Engineer: The surface this nanobody covers on a Dermacoccus toxin is a patch of largely hydrophobic strands, with charged side chains, loops and helices around it. The target sequence, possibly one domain of the toxin, is: MDDAVTLHPSAFKHGLSAEDVTQAWMTGFARQARLEDDQPERYLRIGVDTKGRPVEVVALVFDQKRTLIIHAMPVRKATLDLLEGRKR

The starting binder is: DVQLVESGGGVVQPGGSLRLSCVASGYTLSKLDSGWYRQAPGKEREKVAHIYDGGFIYYADSAKGRFTISRDESKNTVYLQMNSLRPEDTAAYYCRAFNLGSLRPYWGQGTLVTVSS

Folding the sequences together gives this model.
Amino acid sequence: MDDAVTLHPSAFKHGLSAEDVTQAWMTGFARQARLEDDQPERYLRIGVDTKGRPVEVVALVFDQKRTLIIHAMPVRKATLDLLEGRKR
Amino acid sequence: DVQLVESGGGVVQPGGSLRLSCVASGYTLSKLDSGWYRQAPGKEREKVAHIYDGGFIYYADSAKGRFTISRDESKNTVYLQMNSLRPEDTAAYYCRAFNLGSLRPYWGQGTLVTVSS
Repeated sequence: MDDAVTLHPSAFKHGLSAEDVTQAWMTGFARQARLEDDQPERYLRIGVDTKGRPVEVVALVFDQKRTLIIHAMPVRKATLDLLEGRKR
Repeated sequence: DVQLVESGGGVVQPGGSLRLSCVASGYTLSKLDSGWYRQAPGKEREKVAHIYDGGFIYYADSAKGRFTISRDESKNTVYLQMNSLRPEDTAAYYCRAFNLGSLRPYWGQGTLVTVSS
């Protein structure tokens, strides 16, 4: 899994399919925040699933090559607030 | 408010072992994203080991095979067992927790580990 997106089992805790989660990650590139800049980095994205519904996705990024998605669920208000400019 | 208190640091010889503990108050760590960071003088802080939300466990390459992260939900405590210690493990070790619900990190004050050759 050298240069691809993979999903940790924890990404499925809220019932989303692998396809929906992966698409939300891929479509969310313009709507992201870096939550941690350690190695691995932690990113939050809001993208859309295969039915156009908004989904929040958290992933770990190792050495800019490998992405492991660890969390995904229908988007929450707190997550929207974070990305809409309530950063400190 | 949440406080994280580390303990278990000290001075050991190379090859020795230490077990660090981090006790949380004011919040429950049992389902929190938590782990250990370290910072040696003059160096950037680095993540050593971390249990992410959902149970994924990360170890830095420098820690794999020697360090084990675990937690005890009944004591609201996360541990770092450090074996086969080397002088380059000398650093201040910090407990960190991150809550995806609130998107807030919490840090402890640190405990010093010195491995003298």

How do they meet?

Analyst: With each chain numbered sequentially, not by an antibody scheme, the binder's CDR2 aromatics Y52, F56 and Y58 lie across the strands and nearby loops, while CDR3 reaches a helix. Binder D33 pairs with target R42, and framework residues Y37 and K47 meet target D38 and E36. Every structure and binding effect here is computed, not measured.

Engineer: What is the expected affinity change for D33E, in CDR1?

Analyst: An increase. Both acids form a salt bridge with target R42, but the longer glutamate may reach it more comfortably. Binder K47 also gains a salt bridge with target D38, although binder R96 and F98 stop packing against target E36 and L35, respectively. D33E enters the working design.

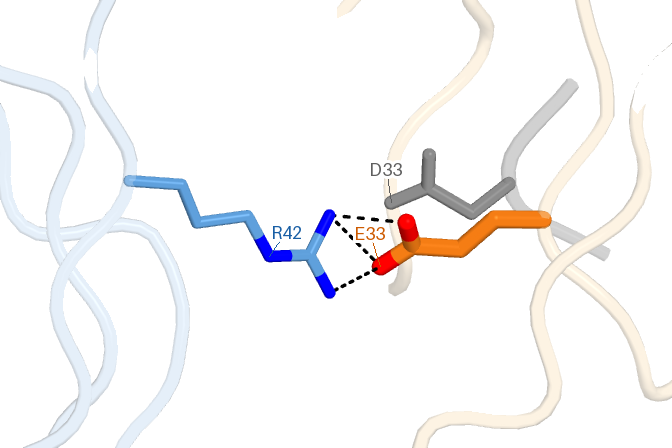
D33E beside target R42, with the old side chain gray, the new one orange and the target's residues blue. Throughout, dashed lines are the polar contacts of just the one model drawn; the text goes by what most predictions agree on, which may be fewer bonds.

Engineer: Does F98K, in CDR3, make this a weaker binder in the predictions?

Analyst: Yes, it is predicted to be weaker. Phenylalanine rests against target R42. Lysine pairs with target E36 but brings a positive charge close to that arginine, and binder L100 loses its contacts with target H71 and R76. The new salt bridge apparently cannot compensate, and F98 stays.

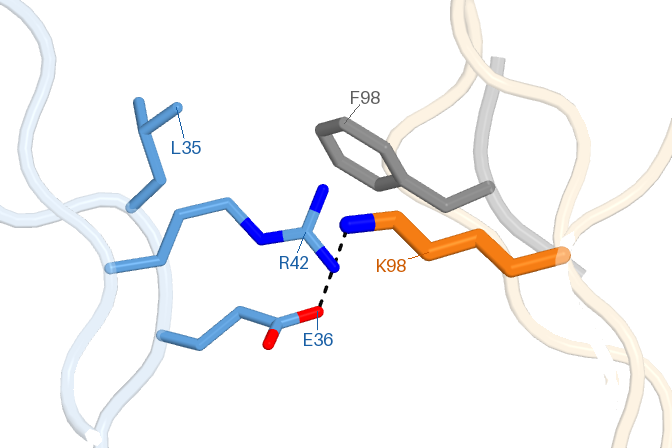
F98K with target L35, E36 and R42.

Engineer: True or false: F56Y+P105G, in CDR2 and CDR3, would cost some predicted binding.

Analyst: False; predicted binding improves. Tyrosine keeps the old ring's contacts with target H8, L60, F62 and L68. Position 105 has no lasting contact either way, but binder L103 now reaches target L35, perhaps because glycine loosens the loop. Neither edit can be credited alone, and both join the working design.

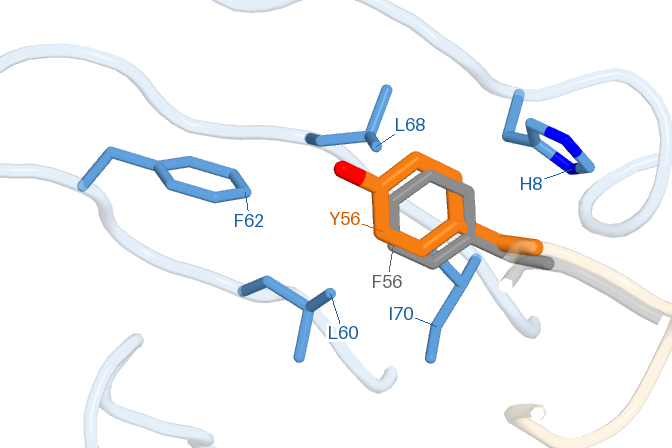
F56Y with target H8, L60, F62, L68 and I70.

Engineer: Would you expect Y52V, in CDR2, to help the binder engage the target?

Analyst: No, it is expected to hinder engagement severely. Tyrosine lies against target R42, L60 and I70, and with valine the binder cannot be placed reliably. The short side chain probably leaves a hole in the interface.

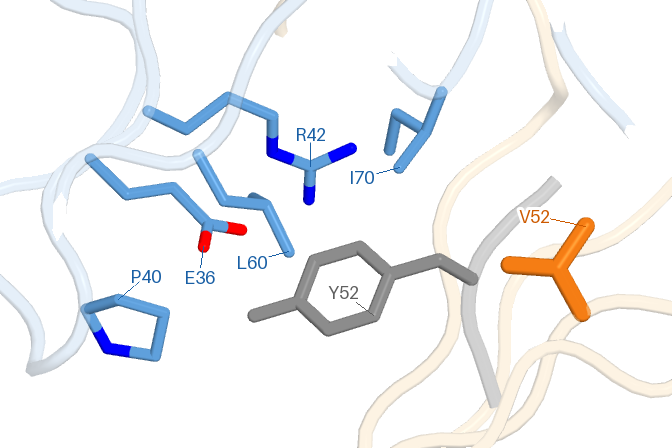
Y52V laid onto the earlier design's pose, with target E36, P40, R42, L60 and I70.

Engineer: Should I expect Y58F, also in CDR2, to boost binding?

Analyst: No, expect essentially no change. Both rings sit on target P40, and phenylalanine also touches target F62. The hydroxyl seems dispensable, but the working design keeps Y58.

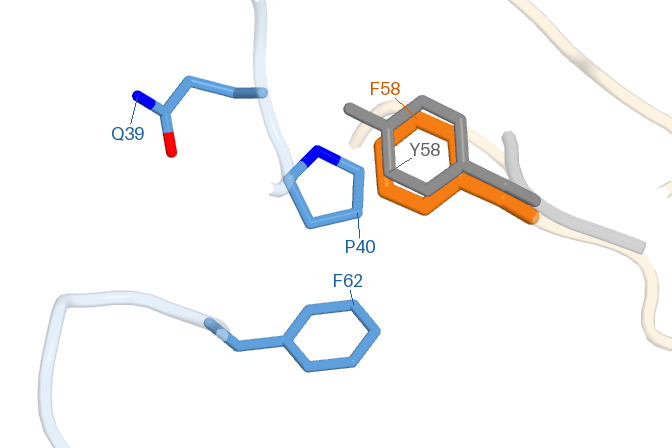
Y58F with target Q39, P40 and F62.

Engineer: How is affinity expected to change with F98M?

Analyst: A decrease is predicted. Methionine only grazes target E36 and R42, and binder L100 comes away from target H71. A flexible chain seems a poor substitute for a flat ring against arginine.

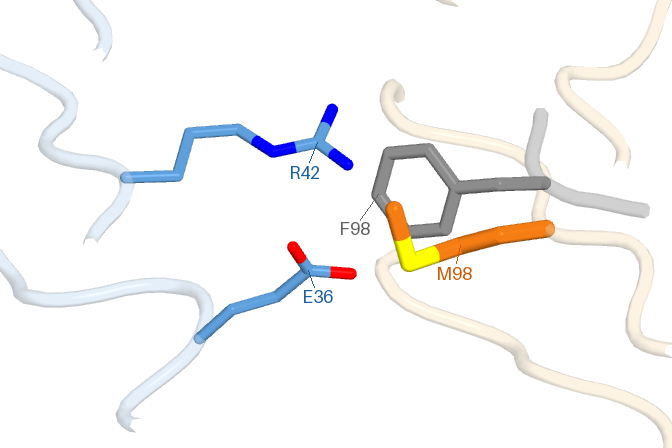
F98M with target E36 and R42.

Engineer: Is the design with G54N, in CDR2, modelled as a weaker binder?

Analyst: Yes, as a far weaker one. Glycine just brushes target H8, S10 and K13, and asparagine leaves no dependable binding arrangement. There may be no room for a side chain, or the turn may need backbone angles that favor glycine.

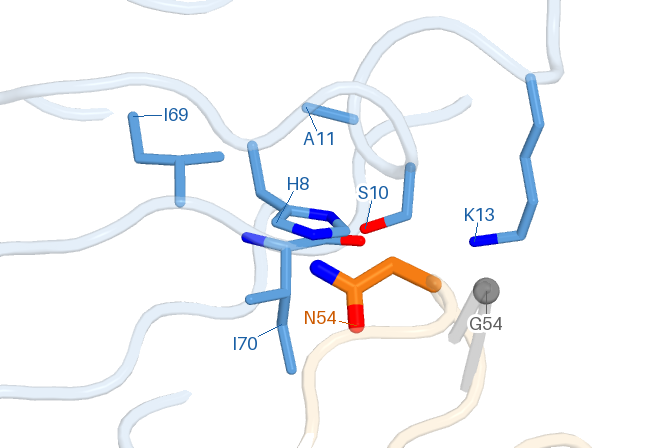
G54N laid onto the earlier design's pose, with target H8, S10, A11, K13, I69 and I70.

Engineer: True or false: L103A, in CDR3, would give up some predicted binding.

Analyst: False; computed binding is retained. Leucine touches target L35 and L82, while alanine makes no persistent contact, which suggests that leucine contributes little there. With nothing gained, the edit is not carried forward.

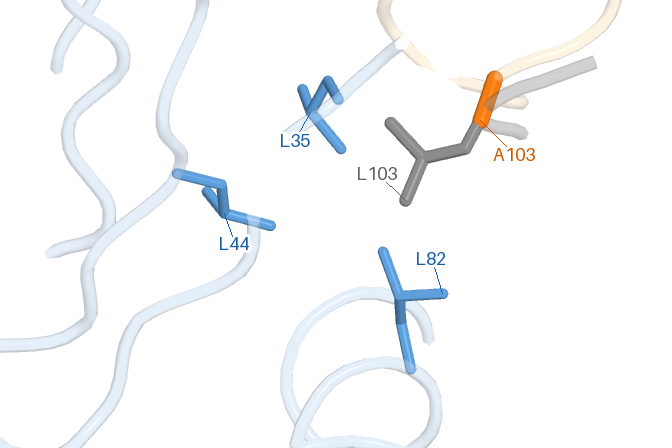
L103A with target L35, L44 and L82.

Engineer: Would you expect Y56W+F98Y to help engagement?

Analyst: No, the prediction is much poorer engagement. Tryptophan keeps target L60 and F62 but loses H8 and L68, while binder Y98 still lies on target R42. Binder K47 loses its salt bridge to target D38, and binder Y52 and L103 lose target I70 and L35. Added bulk may shift the whole binder, though either edit could be responsible.

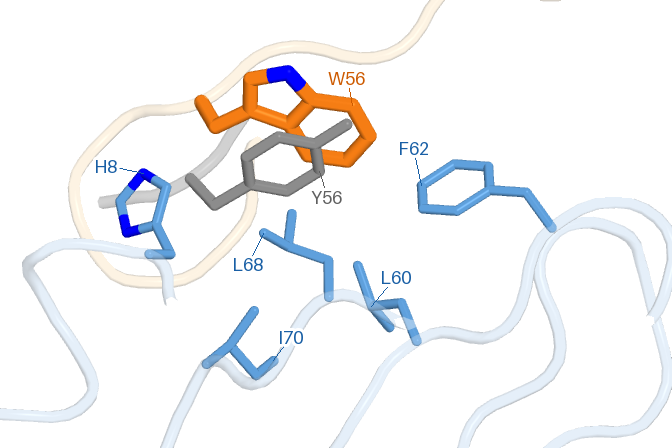
Y56W with target H8, L60, F62, L68 and I70.

Engineer: Should I expect a boost in binding from E33D+Y58W?

Analyst: No, expect a decline. Aspartate still pairs with target R42, and tryptophan spreads from target P40 onto Q39 and F62. Target L35 now meets binder F98 instead of L103. Undoing the earlier D33E gain plausibly contributes, so tryptophan's own effect is unclear.

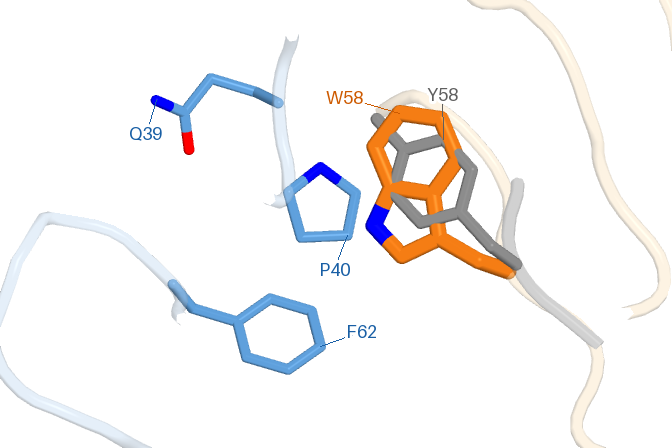
Y58W with target Q39, P40 and F62.

Engineer: What affinity change is predicted for D53F, in CDR2?

Analyst: A decrease. The binder trades a salt bridge with target K13 for packing against target H71, and its Y56 loses target F62. Charge pairing seems to suit this spot better than extra hydrophobic surface.

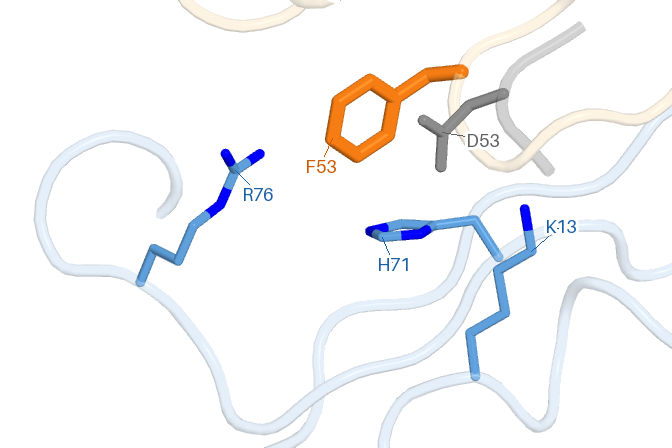
D53F with target K13, H71 and R76.

Engineer: Does L103F make the binder weaker in the predictions?

Analyst: Not weaker; it is predicted to be stronger. Leucine reaches target L35 and L82, and phenylalanine adds target L44, A78 and T79. The ring appears to fill a hydrophobic pocket between strands and helix that leucine only skims. L103F joins the working design.

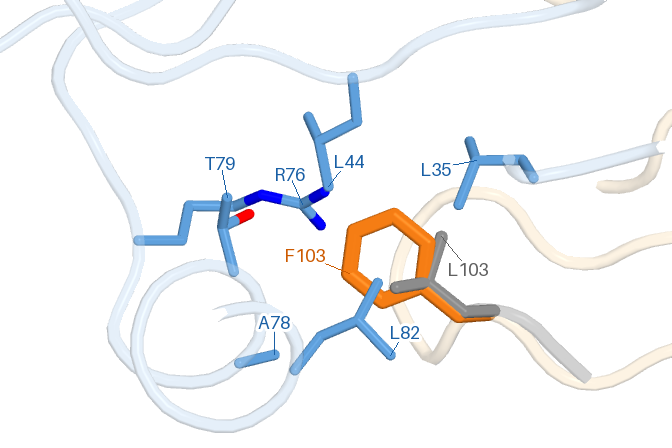
L103F with target L35, L44, R76, A78, T79 and L82.

Engineer: True or false: F98L would cost this working design some predicted binding.

Analyst: True, modelled binding drops. Leucine hardly reaches target E36 and R42. Binder L100 loses target H71, and the backbone hydrogen bonds from binder L100 and G101 to target R76 disappear. The F98 ring probably helps position the rest of CDR3.

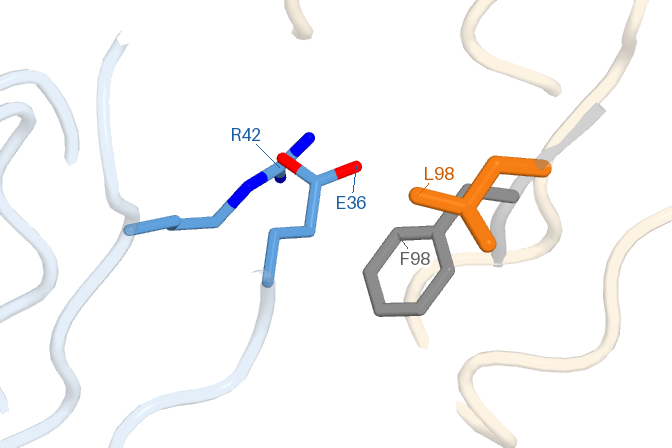
F98L with target E36 and R42.

Engineer: Would you expect Y52L+F103N to help it engage?

Analyst: No, expect it to hinder engagement greatly. The design gives up one ring against target R42, L60 and I70 and another in the pocket by the helix, and no trustworthy pose emerges. Polar asparagine seems ill suited to that pocket, but the earlier Y52V result suggests that losing the tyrosine could suffice.

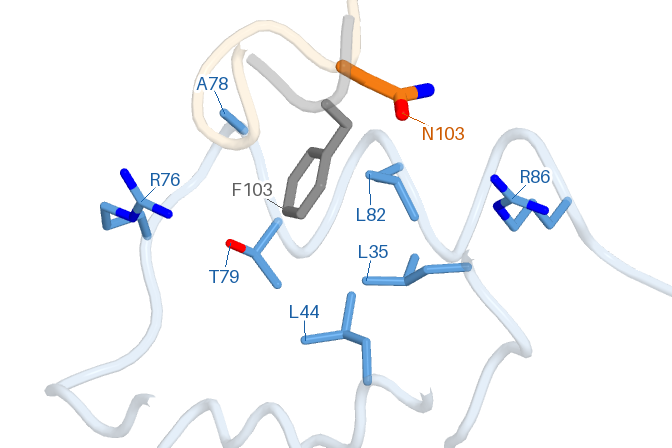
F103N with target L35, L44, R76, A78, T79, L82 and R86.

Engineer: Should I expect F98K+L100M, both in CDR3, to boost binding?

Analyst: No, a decline is predicted. Lysine pairs with target E36 in place of the ring's contact with target R42. Methionine keeps neither leucine's packing against target H71 nor its backbone bond to target R76. Binder G101 loses its bond too, and binder F103 slips off target L44 and A78, suggesting a displaced loop.

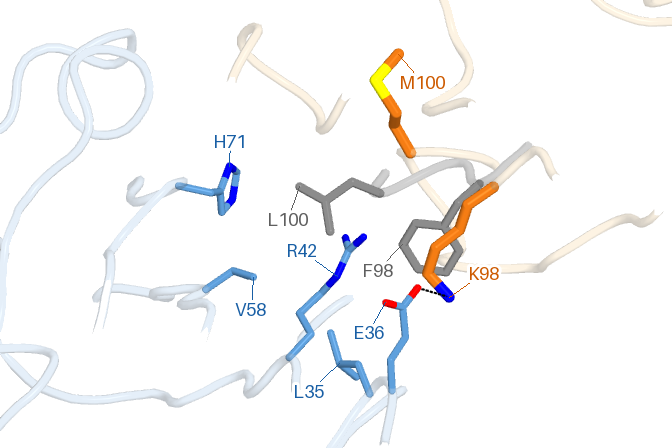
F98K+L100M with target L35, E36, R42, V58 and H71.

Engineer: What is the expected affinity change for Y56L?

Analyst: A decrease. Tyrosine spans target H8, L60, F62 and L68, whereas leucine keeps only the histidine. Binder Y58 picks up target Q39, but binder F103 loses target A78. Leucine is probably too small to cover this broad patch.

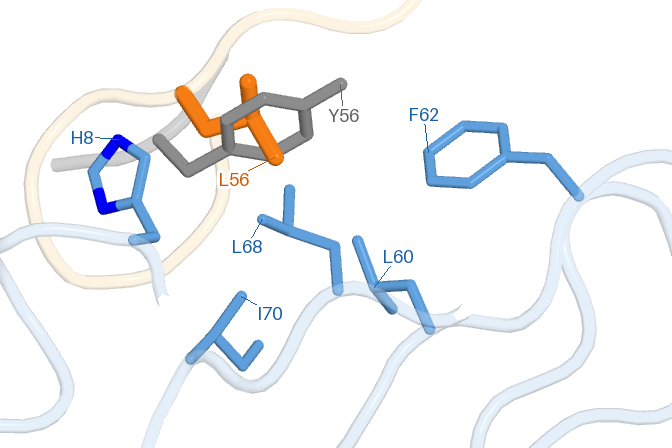
Y56L with target H8, L60, F62, L68 and I70.

Engineer: Is D53N+F103L predicted to make a weaker binder?

Analyst: Yes, a much weaker one in the predictions. Asparagine exchanges the salt bridge with target K13 for a hydrogen bond to the backbone of target I70, and leucine retains only target L82. New contacts between binder Y58 and target Q39 do not make up the difference. Both the lost charge and the lost ring may matter.

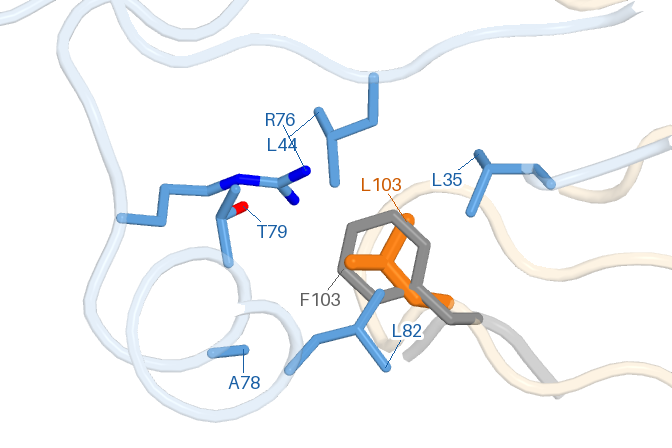
F103L with target L35, L44, R76, A78, T79 and L82.

Engineer: True or false: T28A, in CDR1, would cost some predicted binding.

Analyst: False; predicted binding holds about level. Neither residue stays in touch with the target, which probably explains the indifference. The working design keeps T28.

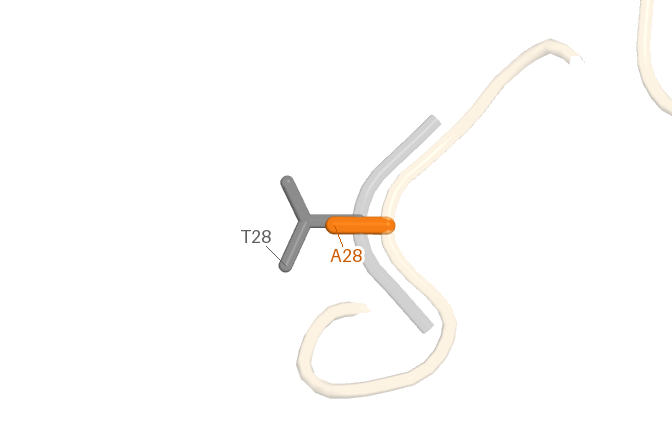
T28A, with no target residue close enough to be drawn.

Engineer: Would you expect F98K alone to help engagement, now that the binder has F103?

Analyst: No, it is expected to hinder engagement sharply. Lysine again pairs with target E36 while sitting near the like charge of target R42, where the ring used to rest. Binder L100 loses target H71, and both backbone bonds to target R76 go. Filling the pocket evidently does not make F98 expendable.

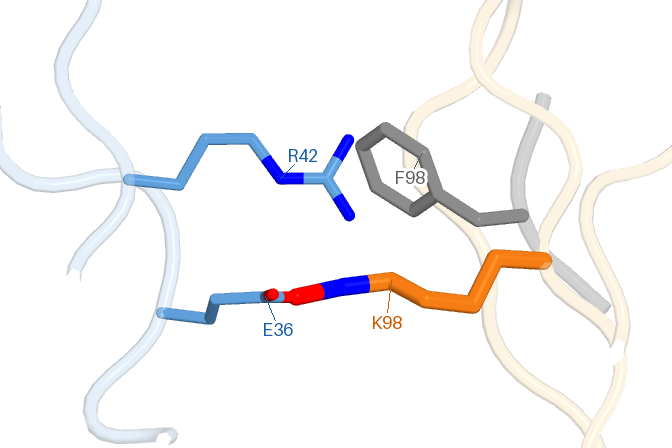
F98K with target E36 and R42.

Engineer: Which design comes out best overall?

Analyst: The one carrying D33E+F56Y+L103F+P105G. Its predicted binding is far better than the starting design's, with moderate confidence in the modelled interface. Its sequence is: DVQLVESGGGVVQPGGSLRLSCVASGYTLSKLESGWYRQAPGKEREKVAHIYDGGYIYYADSAKGRFTISRDESKNTVYLQMNSLRPEDTAAYYCRAFNLGSFRGYWGQGTLVTVSS

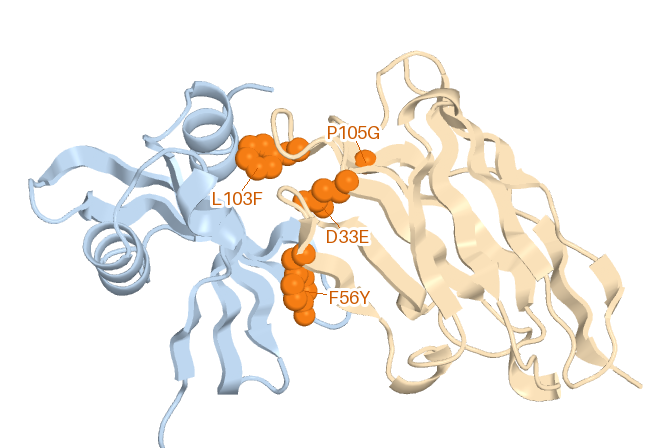
The whole final complex, with the target pale blue, the binder pale orange and the side chains that differ from the start as orange spheres.

Engineer: What does this target want from a binder?

Analyst: The predictions favor aromatic rings flanked by matched charges. Binder Y52 and Y56 cover the hydrophobic strands around target L60, and binder F103 fills the pocket by target L35, L44 and L82. Binder F98 rests on target R42 and seems to hold CDR3 where it can meet target H71 and R76. Among the charges, they favor binder E33 against target R42 and binder D53 against target K13, with the framework's K47 facing target E36 and D38.

They tolerate phenylalanine at binder position 58 and alanine at 28. They argue against non-aromatic replacements at 52, 56 and 98, against asparagine in place of G54, and against giving up the acid at 53. Larger rings are not automatically favored, since both designs that add a tryptophan fare worse, though each carries a second edit. Nor is an extra salt bridge favored when it replaces a well-placed ring and puts a positive charge beside target R42.